Scientist: The target is a Nudix hydrolase domain-containing protein: MSDMTIPPSTHGAMAIITNGAGRYLMHLRDDIPGIAWPGHWSTLGGGCEEGEAPREAIVRELQEEAGLTVEGLTEFCDAPDVNGSGQYLTFFSAIWEGDPRALTLTEGQELDWVAPERWDALLIPGFVLEILHRHRTTTS

The starting design is an 86-residue minibinder: NGMSEAYRAEVEERIEEVERLYQAIRERMIRLGSPALPEFEREAEAILEALREQAREGAPREKVERYFRVFDRQLKKRLRRLERAQ

The two are predicted to dock like this:
Amino acid sequence: MSDMTIPPSTHGAMAIITNGAGRYLMHLRDDIPGIAWPGHWSTLGGGCEEGEAPREAIVRELQEEAGLTVEGLTEFCDAPDVNGSGQYLTFFSAIWEGDPRALTLTEGQELDWVAPERWDALLIPGFVLEILHRHRTTTS
Amino acid sequence: NGMSEAYRAEVEERIEEVERLYQAIRERMIRLGSPALPEFEREAEAILEALREQAREGAPREKVERYFRVFDRQLKKRLRRLERAQ
């Protein structure tokens, strides 16, 4: 009989957060070696801990990275990050009206409201940009 | 780079401290058979090499401190995950 190989955990969660002006909360990742998508703009999020559901992970990651608590996180879609972290990511959606510059950012370079018209001028992972466009067209 | 001698020595000592923490966490992951070990090793060793290069170059303090901050966060996150798994 074949040997059973247990694959490593590869699940994570991301948050698509918007405000009433239709802007997206975007996060400029650190530009350092060893991390996924260095120096790219993306959404907040991260990998699930062992045994952690994606919803638990995104709540924890928002708090850890930005001290941010948001209500109404709902699943939007799933996608693999083949060329970056290698994780299978669950994207959540929520609305938040706060000022990201008032938050304490503990990871990454910047956190800011970005109008969709600015996305083409930013370095965004391709699969994330595709998801952001999909989100905009399904939730506008 | 005369300014760098005392500063470089400080940085090298801190690199040794964080490397000791890294190795302790790594050894626990090995003992537990953690499936996250290869990714953790790859990320941690890349950052350590970058820190050593910064020390050799005499990089500005703010850049060095940023790399230490990121690395310390990564190590503490991994440690918390290991403790939760126990």
């Amino acid at each position: 009989m074949s040997d059973m190989t247990i694959p490593p955990s590869t699940h994570g969660a991301m948050a698509i957060i918007t405000n009433g002006a239709g802007r997206y909360l975007m996060h400029l990742r650190d530009d350092i070696p060893g991390i996924a998508w260095p120096g790219h703009w993306s959404t907040l999020g991260g990998g699930c801990e062992e045994g952690e559901a994606p919803r638990e992970a995104i709540v924890r990651e928002l708090q850890e990275e930005a001290g941010l608590t948001v209500e109404g996180l709902t699943e939007f879609c799933d996608a693999p990050d083949v060329n970056g972290s290698g994780q299978y990511l669950t994207f959540f959606s929520a609305i938040w009206e706060g000022d990201p510059r008032a938050l304490t950012l503990t990871e990454g370079q910047e956190l800011d409201w970005v109008a969709p018209e600015r996305w083409d001028a930013l370095l965004i992972p391709g699969f994330v940009l595709e998801i952001l466009h999909r989100h905009r067209t399904t939730t506008s | 780079n005369g300014m760098s001698e005392a500063y470089r020595a400080e940085v090298e000592e801190r690199i040794e401290e964080v490397e000791r923490l890294y190795q302790a966490i790594r050894e626990r992951m090995i003992r537990l058979g953690s499936p996250a070990l290869p990714e953790f090793e790859r990320e941690a060793e890349a950052i350590l090499e970058a820190l050593r290069e910064q020390a050799r170059e005499g990089a500005p303090r703010e850049k060095v401190e940023r790399y230490f901050r990121v690395f310390d966060r990564q190590l503490k996150k991994r440690l918390r995950r290991l403790e939760r798994a126990q």

Where do they meet?

Colleague: Binder Glu43, Ile47, Ala50, Tyr67 and Val70 cover the target loop around Ile32. On the binder's third helix, Arg73, Lys77 and Arg81 form salt bridges with target Asp30, Glu107 and Glu49, respectively. All structures and outcomes here are predictions, with no measurements behind them.

Scientist: Binder Pro35, in a loop, rests against target Pro8. Would Pro35 to Lys hurt the binder's grip?

Colleague: No, predicted binding holds steady. A backbone hydrogen bond to target Glu50 replaces the old contact, perhaps an even trade.

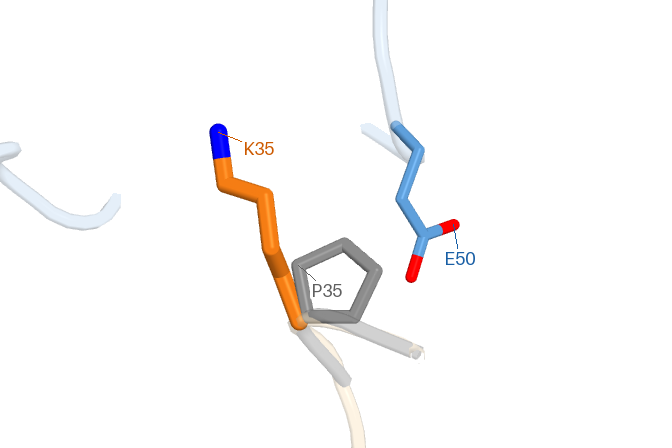
Pro35 to Lys beside target Glu50, with the old side chain gray, the new one orange and target residues blue. These views use one predicted model apiece and draw its polar contacts as dashes; the text follows the consensus of the predictions, so the two can differ.

Scientist: Binder Gln23, on the first helix, has no lasting target contact. What is the expected affinity change for Gln23 to Leu?

Colleague: None to speak of. Leucine also stays out of the interface.

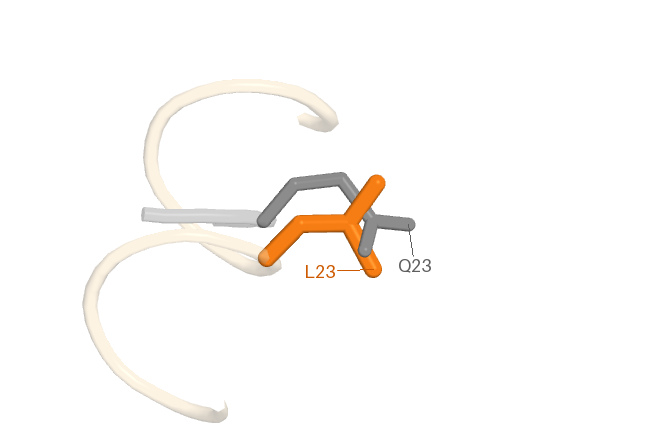
Gln23 to Leu, with no target residue close enough to draw.

Scientist: Binder Val70 lies against target Asp30 and Ile32, and binder Lys77 pairs with target Glu107. Any benefit from Val70 to Ser with Lys77 to Leu?

Colleague: None, it's a predicted liability. The mutant cannot be placed reliably. Losing either hydrophobic packing or a charge pair could be responsible.

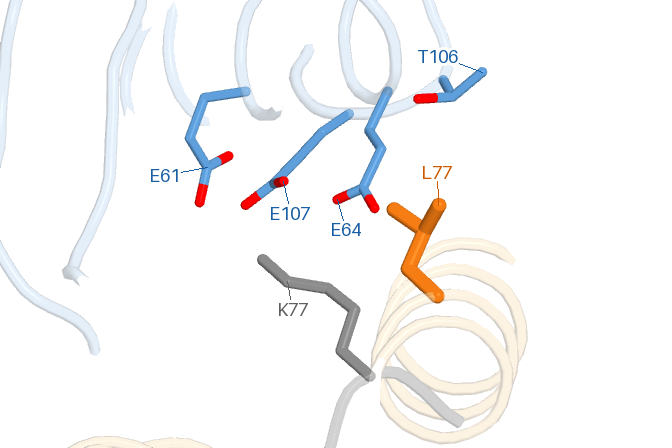
Lys77 to Leu near target Glu61, Glu64, Thr106 and Glu107.

Scientist: Binder Glu39, on the second helix, grazes target Ser85. Would Glu39 to Arg bind better or worse than the baseline, our best design so far?

Colleague: Neither, it's predicted to be about the same. Arginine only brushes target Ser85 and Gln87, probably too lightly to matter.

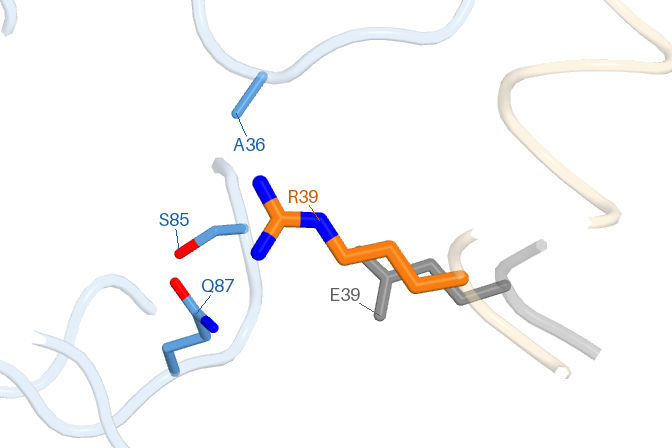
Glu39 to Arg near target Ala36, Ser85 and Gln87.

Scientist: Binder Glu43 sits against target Gly34. Would Glu43 to Gln weaken binding?

Colleague: No, it's expected to hold. Glutamine keeps that contact, which apparently needs no charge.

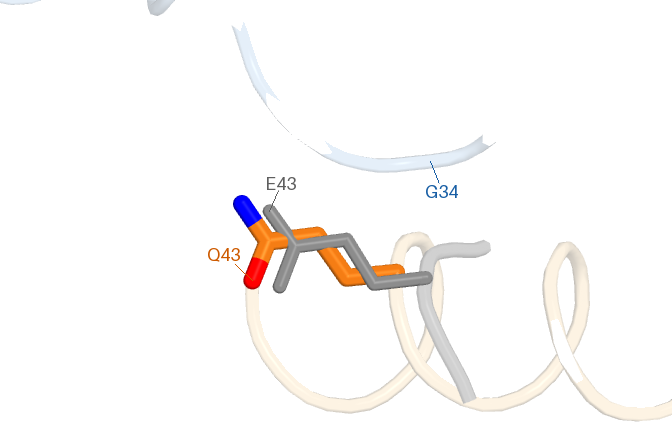
Glu43 to Gln beside target Gly34.

Scientist: Binder Tyr67 covers target Ile32 and Pro33, while binder Arg81 pairs with target Glu49 near target Arg60. What change is expected from Tyr67 to Trp with Arg81 to Glu?

Colleague: A decrease in predicted affinity, with no dependable binding arrangement. The larger ring may fit poorly, or the new acid may repel target Glu49.

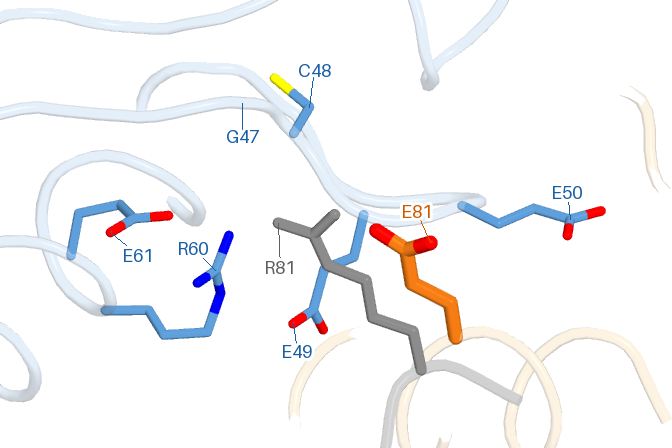
Arg81 to Glu near target Gly47, Cys48, Glu49, Glu50, Arg60 and Glu61.

Scientist: Binder Gln74, on the third helix, just reaches target Ile35. Any benefit from Gln74 to Arg?

Colleague: Yes, a predicted benefit, and this mutant becomes the baseline. Arginine lies against target Ile35 and forms a salt bridge with target Glu107. Its length and charge seem to outweigh having the target's positive Arg29 nearby.

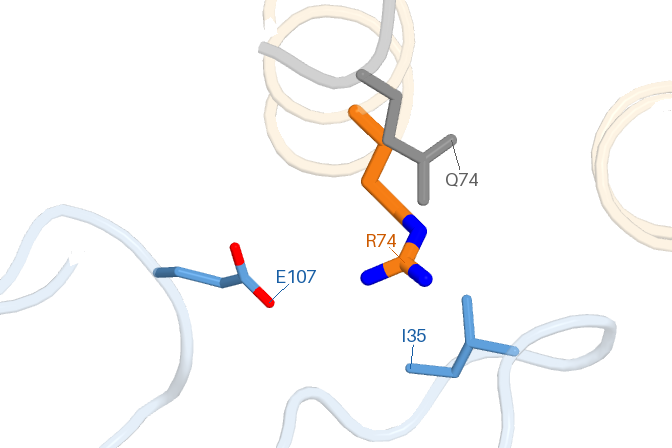
Gln74 to Arg beside target Ile35 and Glu107.

Scientist: Binder Tyr67 and Val70 together cover target Asp30, Ile32 and Pro33. Is Tyr67 to Gly with Val70 to Thr better or worse?

Colleague: Worse than the baseline, by prediction. Threonine keeps valine's contacts, but glycine hardly reaches target Ile32, and binder Ile47 loses its hold there too. That points to the missing ring, though neither edit is isolated.

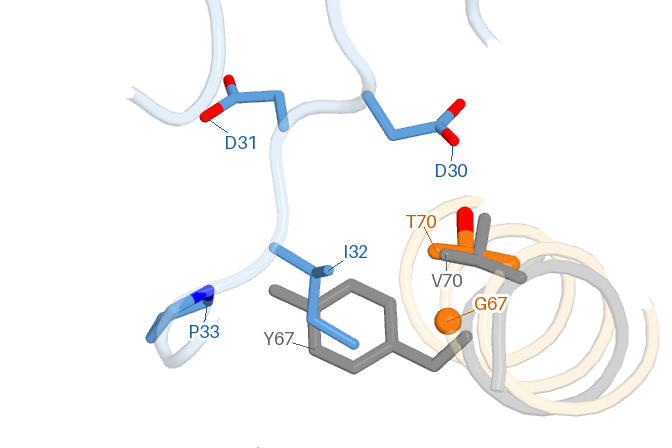
Tyr67 to Gly and Val70 to Thr near target Asp30, Asp31, Ile32 and Pro33.

Scientist: In this baseline, binder Glu39 touches target Ser85, binder Lys77 bridges target Glu61, Glu65 and Glu107, and binder Arg81 bridges target Glu49 and Glu61. Would combining Glu39 to Gln, Lys77 to Met and Arg81 to Met hurt?

Colleague: Yes, predicted binding is far weaker, and no convincing complex emerges. Methionine is long but uncharged, so the lost salt bridges are the likeliest cause.

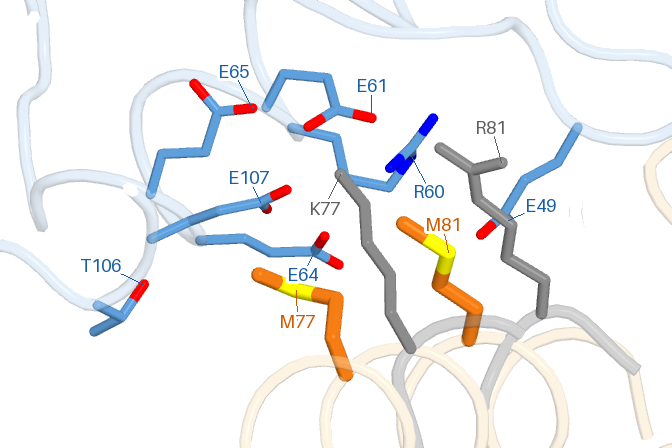
Lys77 to Met and Arg81 to Met near target Glu49, Arg60, Glu61, Glu64, Glu65, Thr106 and Glu107.

Scientist: Binder Arg74 pairs with target Glu107, and binder Arg81 with target Glu49 and Glu61. How does expected affinity change for Arg74 to Glu with Arg81 to Lys?

Colleague: It decreases. The glutamate faces the like charge of target Glu107, while lysine touches target Glu49 without either bridge. Both edits may contribute.

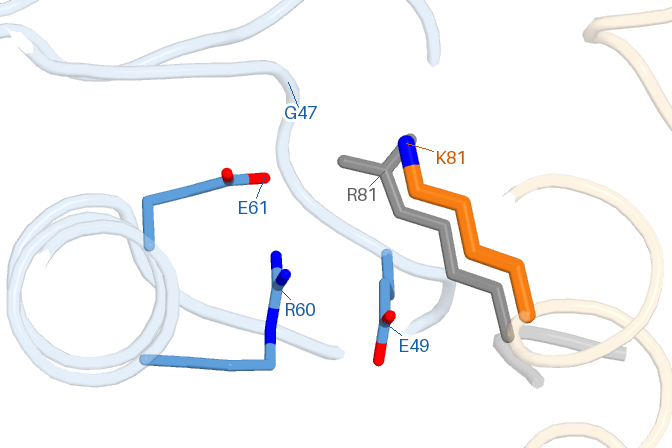
Arg81 to Lys near target Gly47, Glu49, Arg60 and Glu61.

Scientist: Binder Arg73 bridges target Asp30 and hydrogen-bonds to the backbone of target Thr106. Any benefit from Arg73 to Tyr?

Colleague: No predicted benefit, and no harm. Tyrosine gives up those contacts and leans on target Glu107, which may compensate.

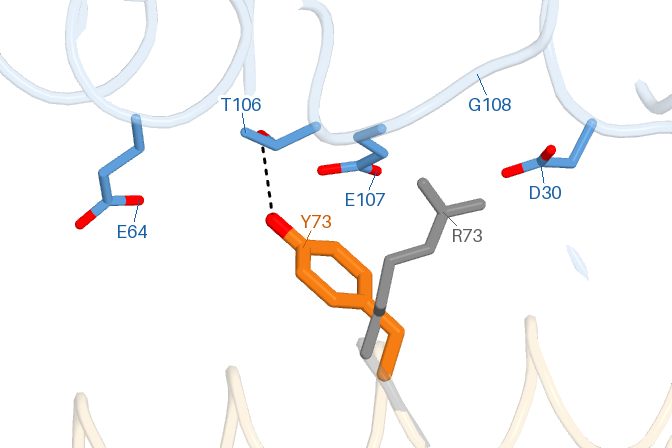
Arg73 to Tyr near target Asp30, Glu64, Thr106, Glu107 and Gly108.

Scientist: Binder Tyr67 covers target Ile32 and Pro33, binder Arg74 bridges target Glu107, and binder Arg84 bridges target Glu49 and Glu64. Is a mutant with Tyr67 to Phe, Arg74 to His and Arg84 to Glu better or worse?

Colleague: Far worse in the predictions. Phenylalanine preserves the packing, but histidine only skims target Glu107, the glutamate finds no partner, and binder Arg73 loses its bridge. Removing two arginines from an acidic surface probably explains the drop.

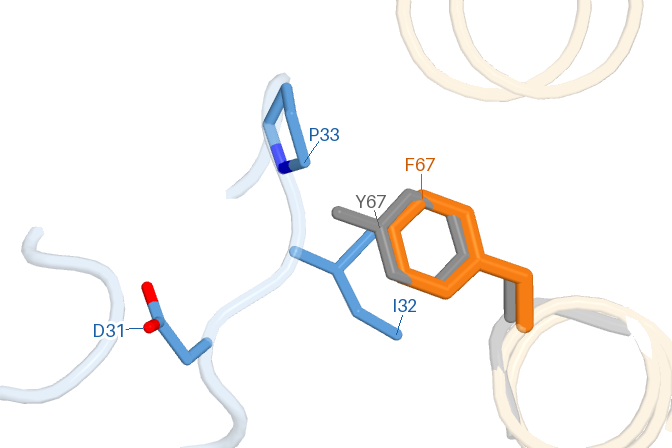
Tyr67 to Phe beside target Asp31, Ile32 and Pro33.

Scientist: Binder Glu43 now rests on target Gly34 and Ile35. Would Glu43 to Ala loosen the grip?

Colleague: No, modelled binding holds steady. Alanine lightly touches target Pro33, Gly34 and Ile35, and binder Arg73 loses its bridge. Binder Arg74 and Arg84 also shed like-charge neighbours, possibly offsetting those losses.

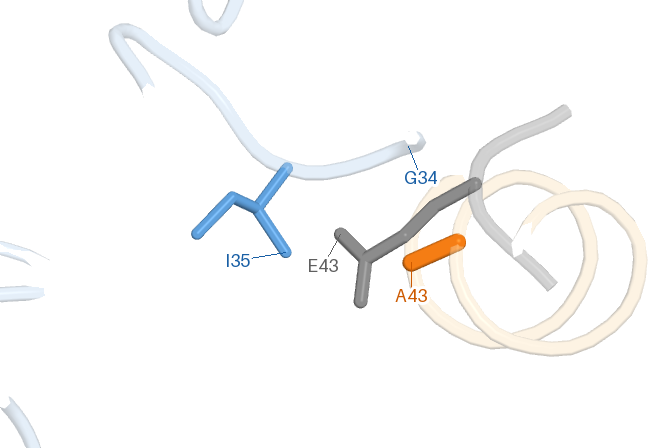
Glu43 to Ala beside target Gly34 and Ile35.

Scientist: Binder Arg74 engages target Ile35 and Glu107. What is the expected affinity change for Arg74 to Tyr alone?

Colleague: A decrease. Tyrosine holds neither contact, the binder shifts, and binder Arg81 loses its bridge to target Glu49. Bulk apparently cannot replace a long, positive side chain here.

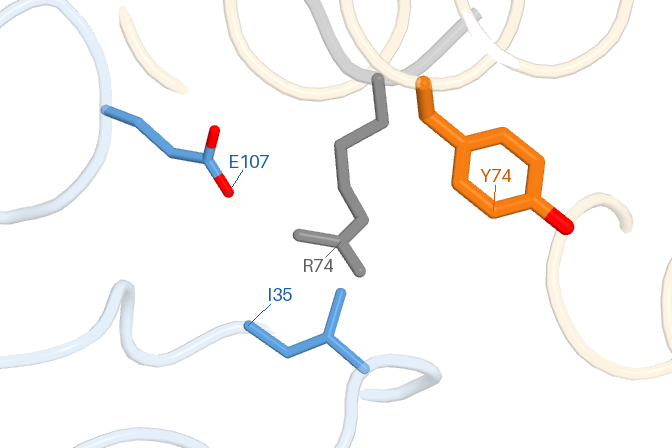
Arg74 to Tyr near target Ile35 and Glu107.

Scientist: Binder Glu39 meets target Ser85, binder Glu43 meets target Gly34 and Ile35, and binder Arg81 bridges target Glu49 and Glu61. Any benefit from Glu39 to Arg, Glu43 to Arg and Arg81 to Phe together?

Colleague: None. It's a large predicted liability, leaving the binder's placement uncertain. Positions 39 and 43 tolerate earlier single edits, so I suspect the loss of binder Arg81, although arginine at 43 is untested alone.

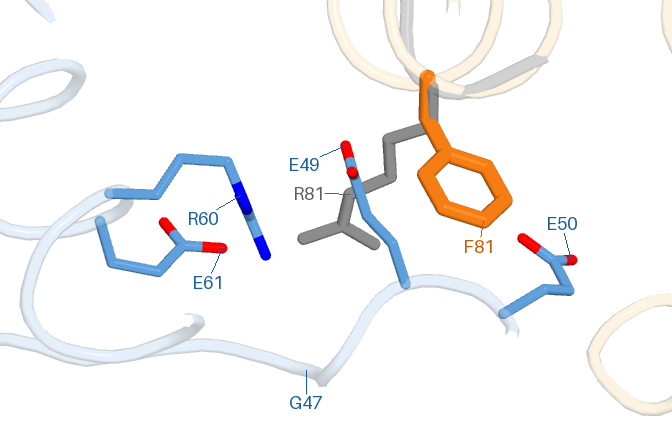
Arg81 to Phe, overlaid on the baseline's pose, near target Gly47, Glu49, Glu50, Arg60 and Glu61.

Scientist: Binder Glu43 touches target Gly34 and Ile35, binder Arg73 holds target Asp30 and Thr106, and binder Arg84 bridges target Glu49 and Glu64. Better or worse with Glu43 to Leu, Arg73 to Tyr and Arg84 to Ala?

Colleague: Predicted binding is worse. Leucine touches target Gly34 and tyrosine hydrogen-bonds to target Thr106, but alanine has no stable contact. Since the tyrosine alone is neutral, the missing bridges from binder Arg84 are a plausible cause.

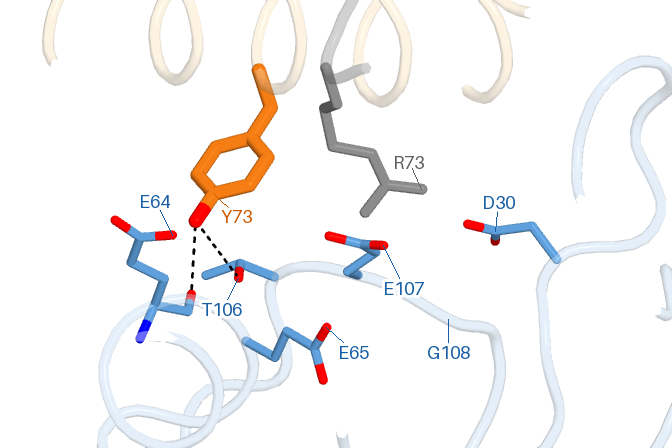
Arg73 to Tyr near target Asp30, Glu64, Glu65, Thr106, Glu107 and Gly108.

Scientist: Binder Ala46, on the second helix, grazes target Gly34, while binder Arg61, on the third, has no steady target partner. Would Ala46 to Ile with Arg61 to Glu hurt?

Colleague: No, predicted binding improves, and both edits join the baseline. Isoleucine covers target Pro33 and Gly34, and binder Arg42 gains a hydrogen bond to that glycine's backbone, though binder Arg73 loses its bridge. Fuller packing is the likely reason, but the new glutamate, which makes no lasting target contact, could help indirectly.

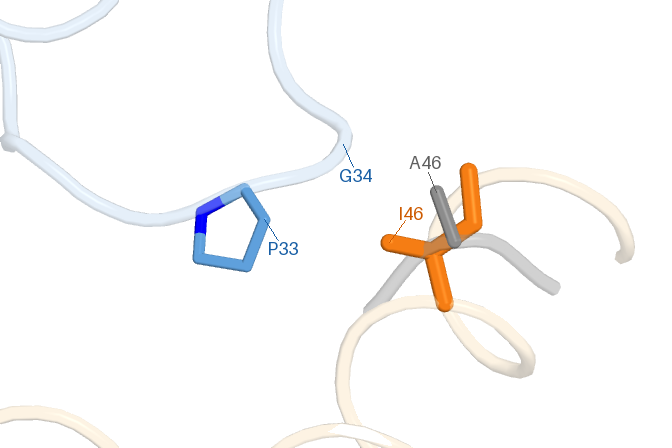
Ala46 to Ile beside target Pro33 and Gly34.

Scientist: Binder Pro35 now brushes target Glu50, while binder Ala36 and Glu41 have no regular target contact. What change is expected from Pro35 to Lys, Ala36 to Asn and Glu41 to Val?

Colleague: An increase in predicted affinity, so all three are kept. Lysine rests on target Glu50 and makes a backbone hydrogen bond to it. Asparagine skims target Ser9, Cys48, Glu49 and Glu50, while valine stays off the target. The small contacts may add up, but the lysine alone is neutral in the starting design, so no single edit gets the credit.

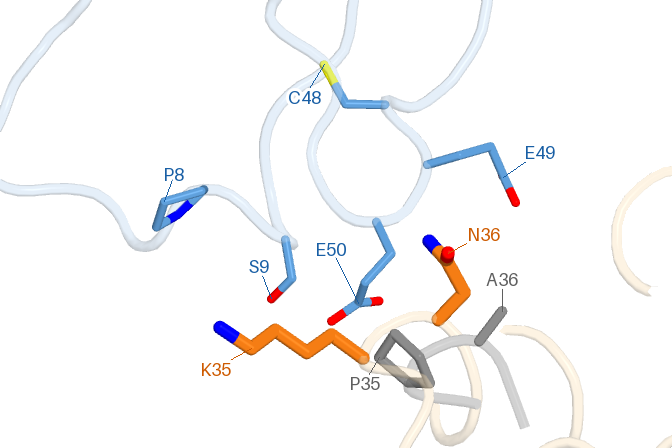
Pro35 to Lys and Ala36 to Asn near target Pro8, Ser9, Cys48, Glu49 and Glu50.

Scientist: Which design is best overall?

Colleague: That one, carrying Pro35 to Lys, Ala36 to Asn, Glu41 to Val, Ala46 to Ile, Arg61 to Glu and Gln74 to Arg. Its interface is confidently modelled, and it is predicted to bind far better than the start: NGMSEAYRAEVEERIEEVERLYQAIRERMIRLGSKNLPEFVREAEIILEALREQAREGAPEEKVERYFRVFDRRLKKRLRRLERAQ

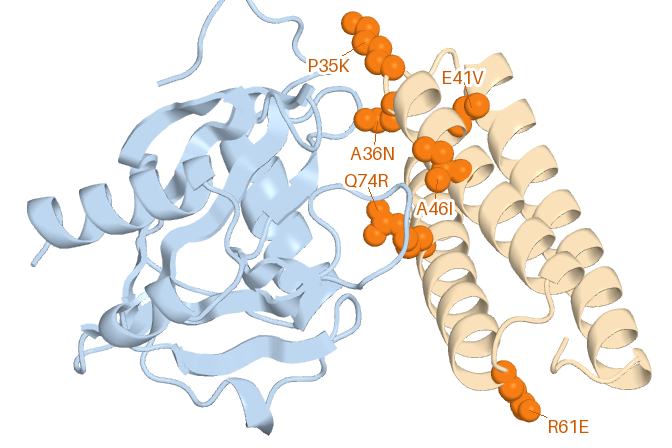
The final complex, with the target pale blue, the binder pale orange and side chains that differ from the start as orange spheres.

Scientist: So what does this target want from a binder?

Colleague: The predictions favor long, positive side chains along the binder's third helix, where Arg74, Lys77, Arg78, Arg81 and Arg84 meet target Glu49, Glu61, Glu64, Glu65 and Glu107. The evidence is cleanest for binder Arg74, the only one edited alone. They also favor hydrophobic cover around target Ile32 and Pro33, supplied by binder Ile46, Ile47, Val70 and the ring of Tyr67.

Binder positions 23, 39, 43 and 73 tolerate the single edits tried. The predictions argue against neutralizing or reversing the charges facing those glutamates, and against thinning the packing on the target loop.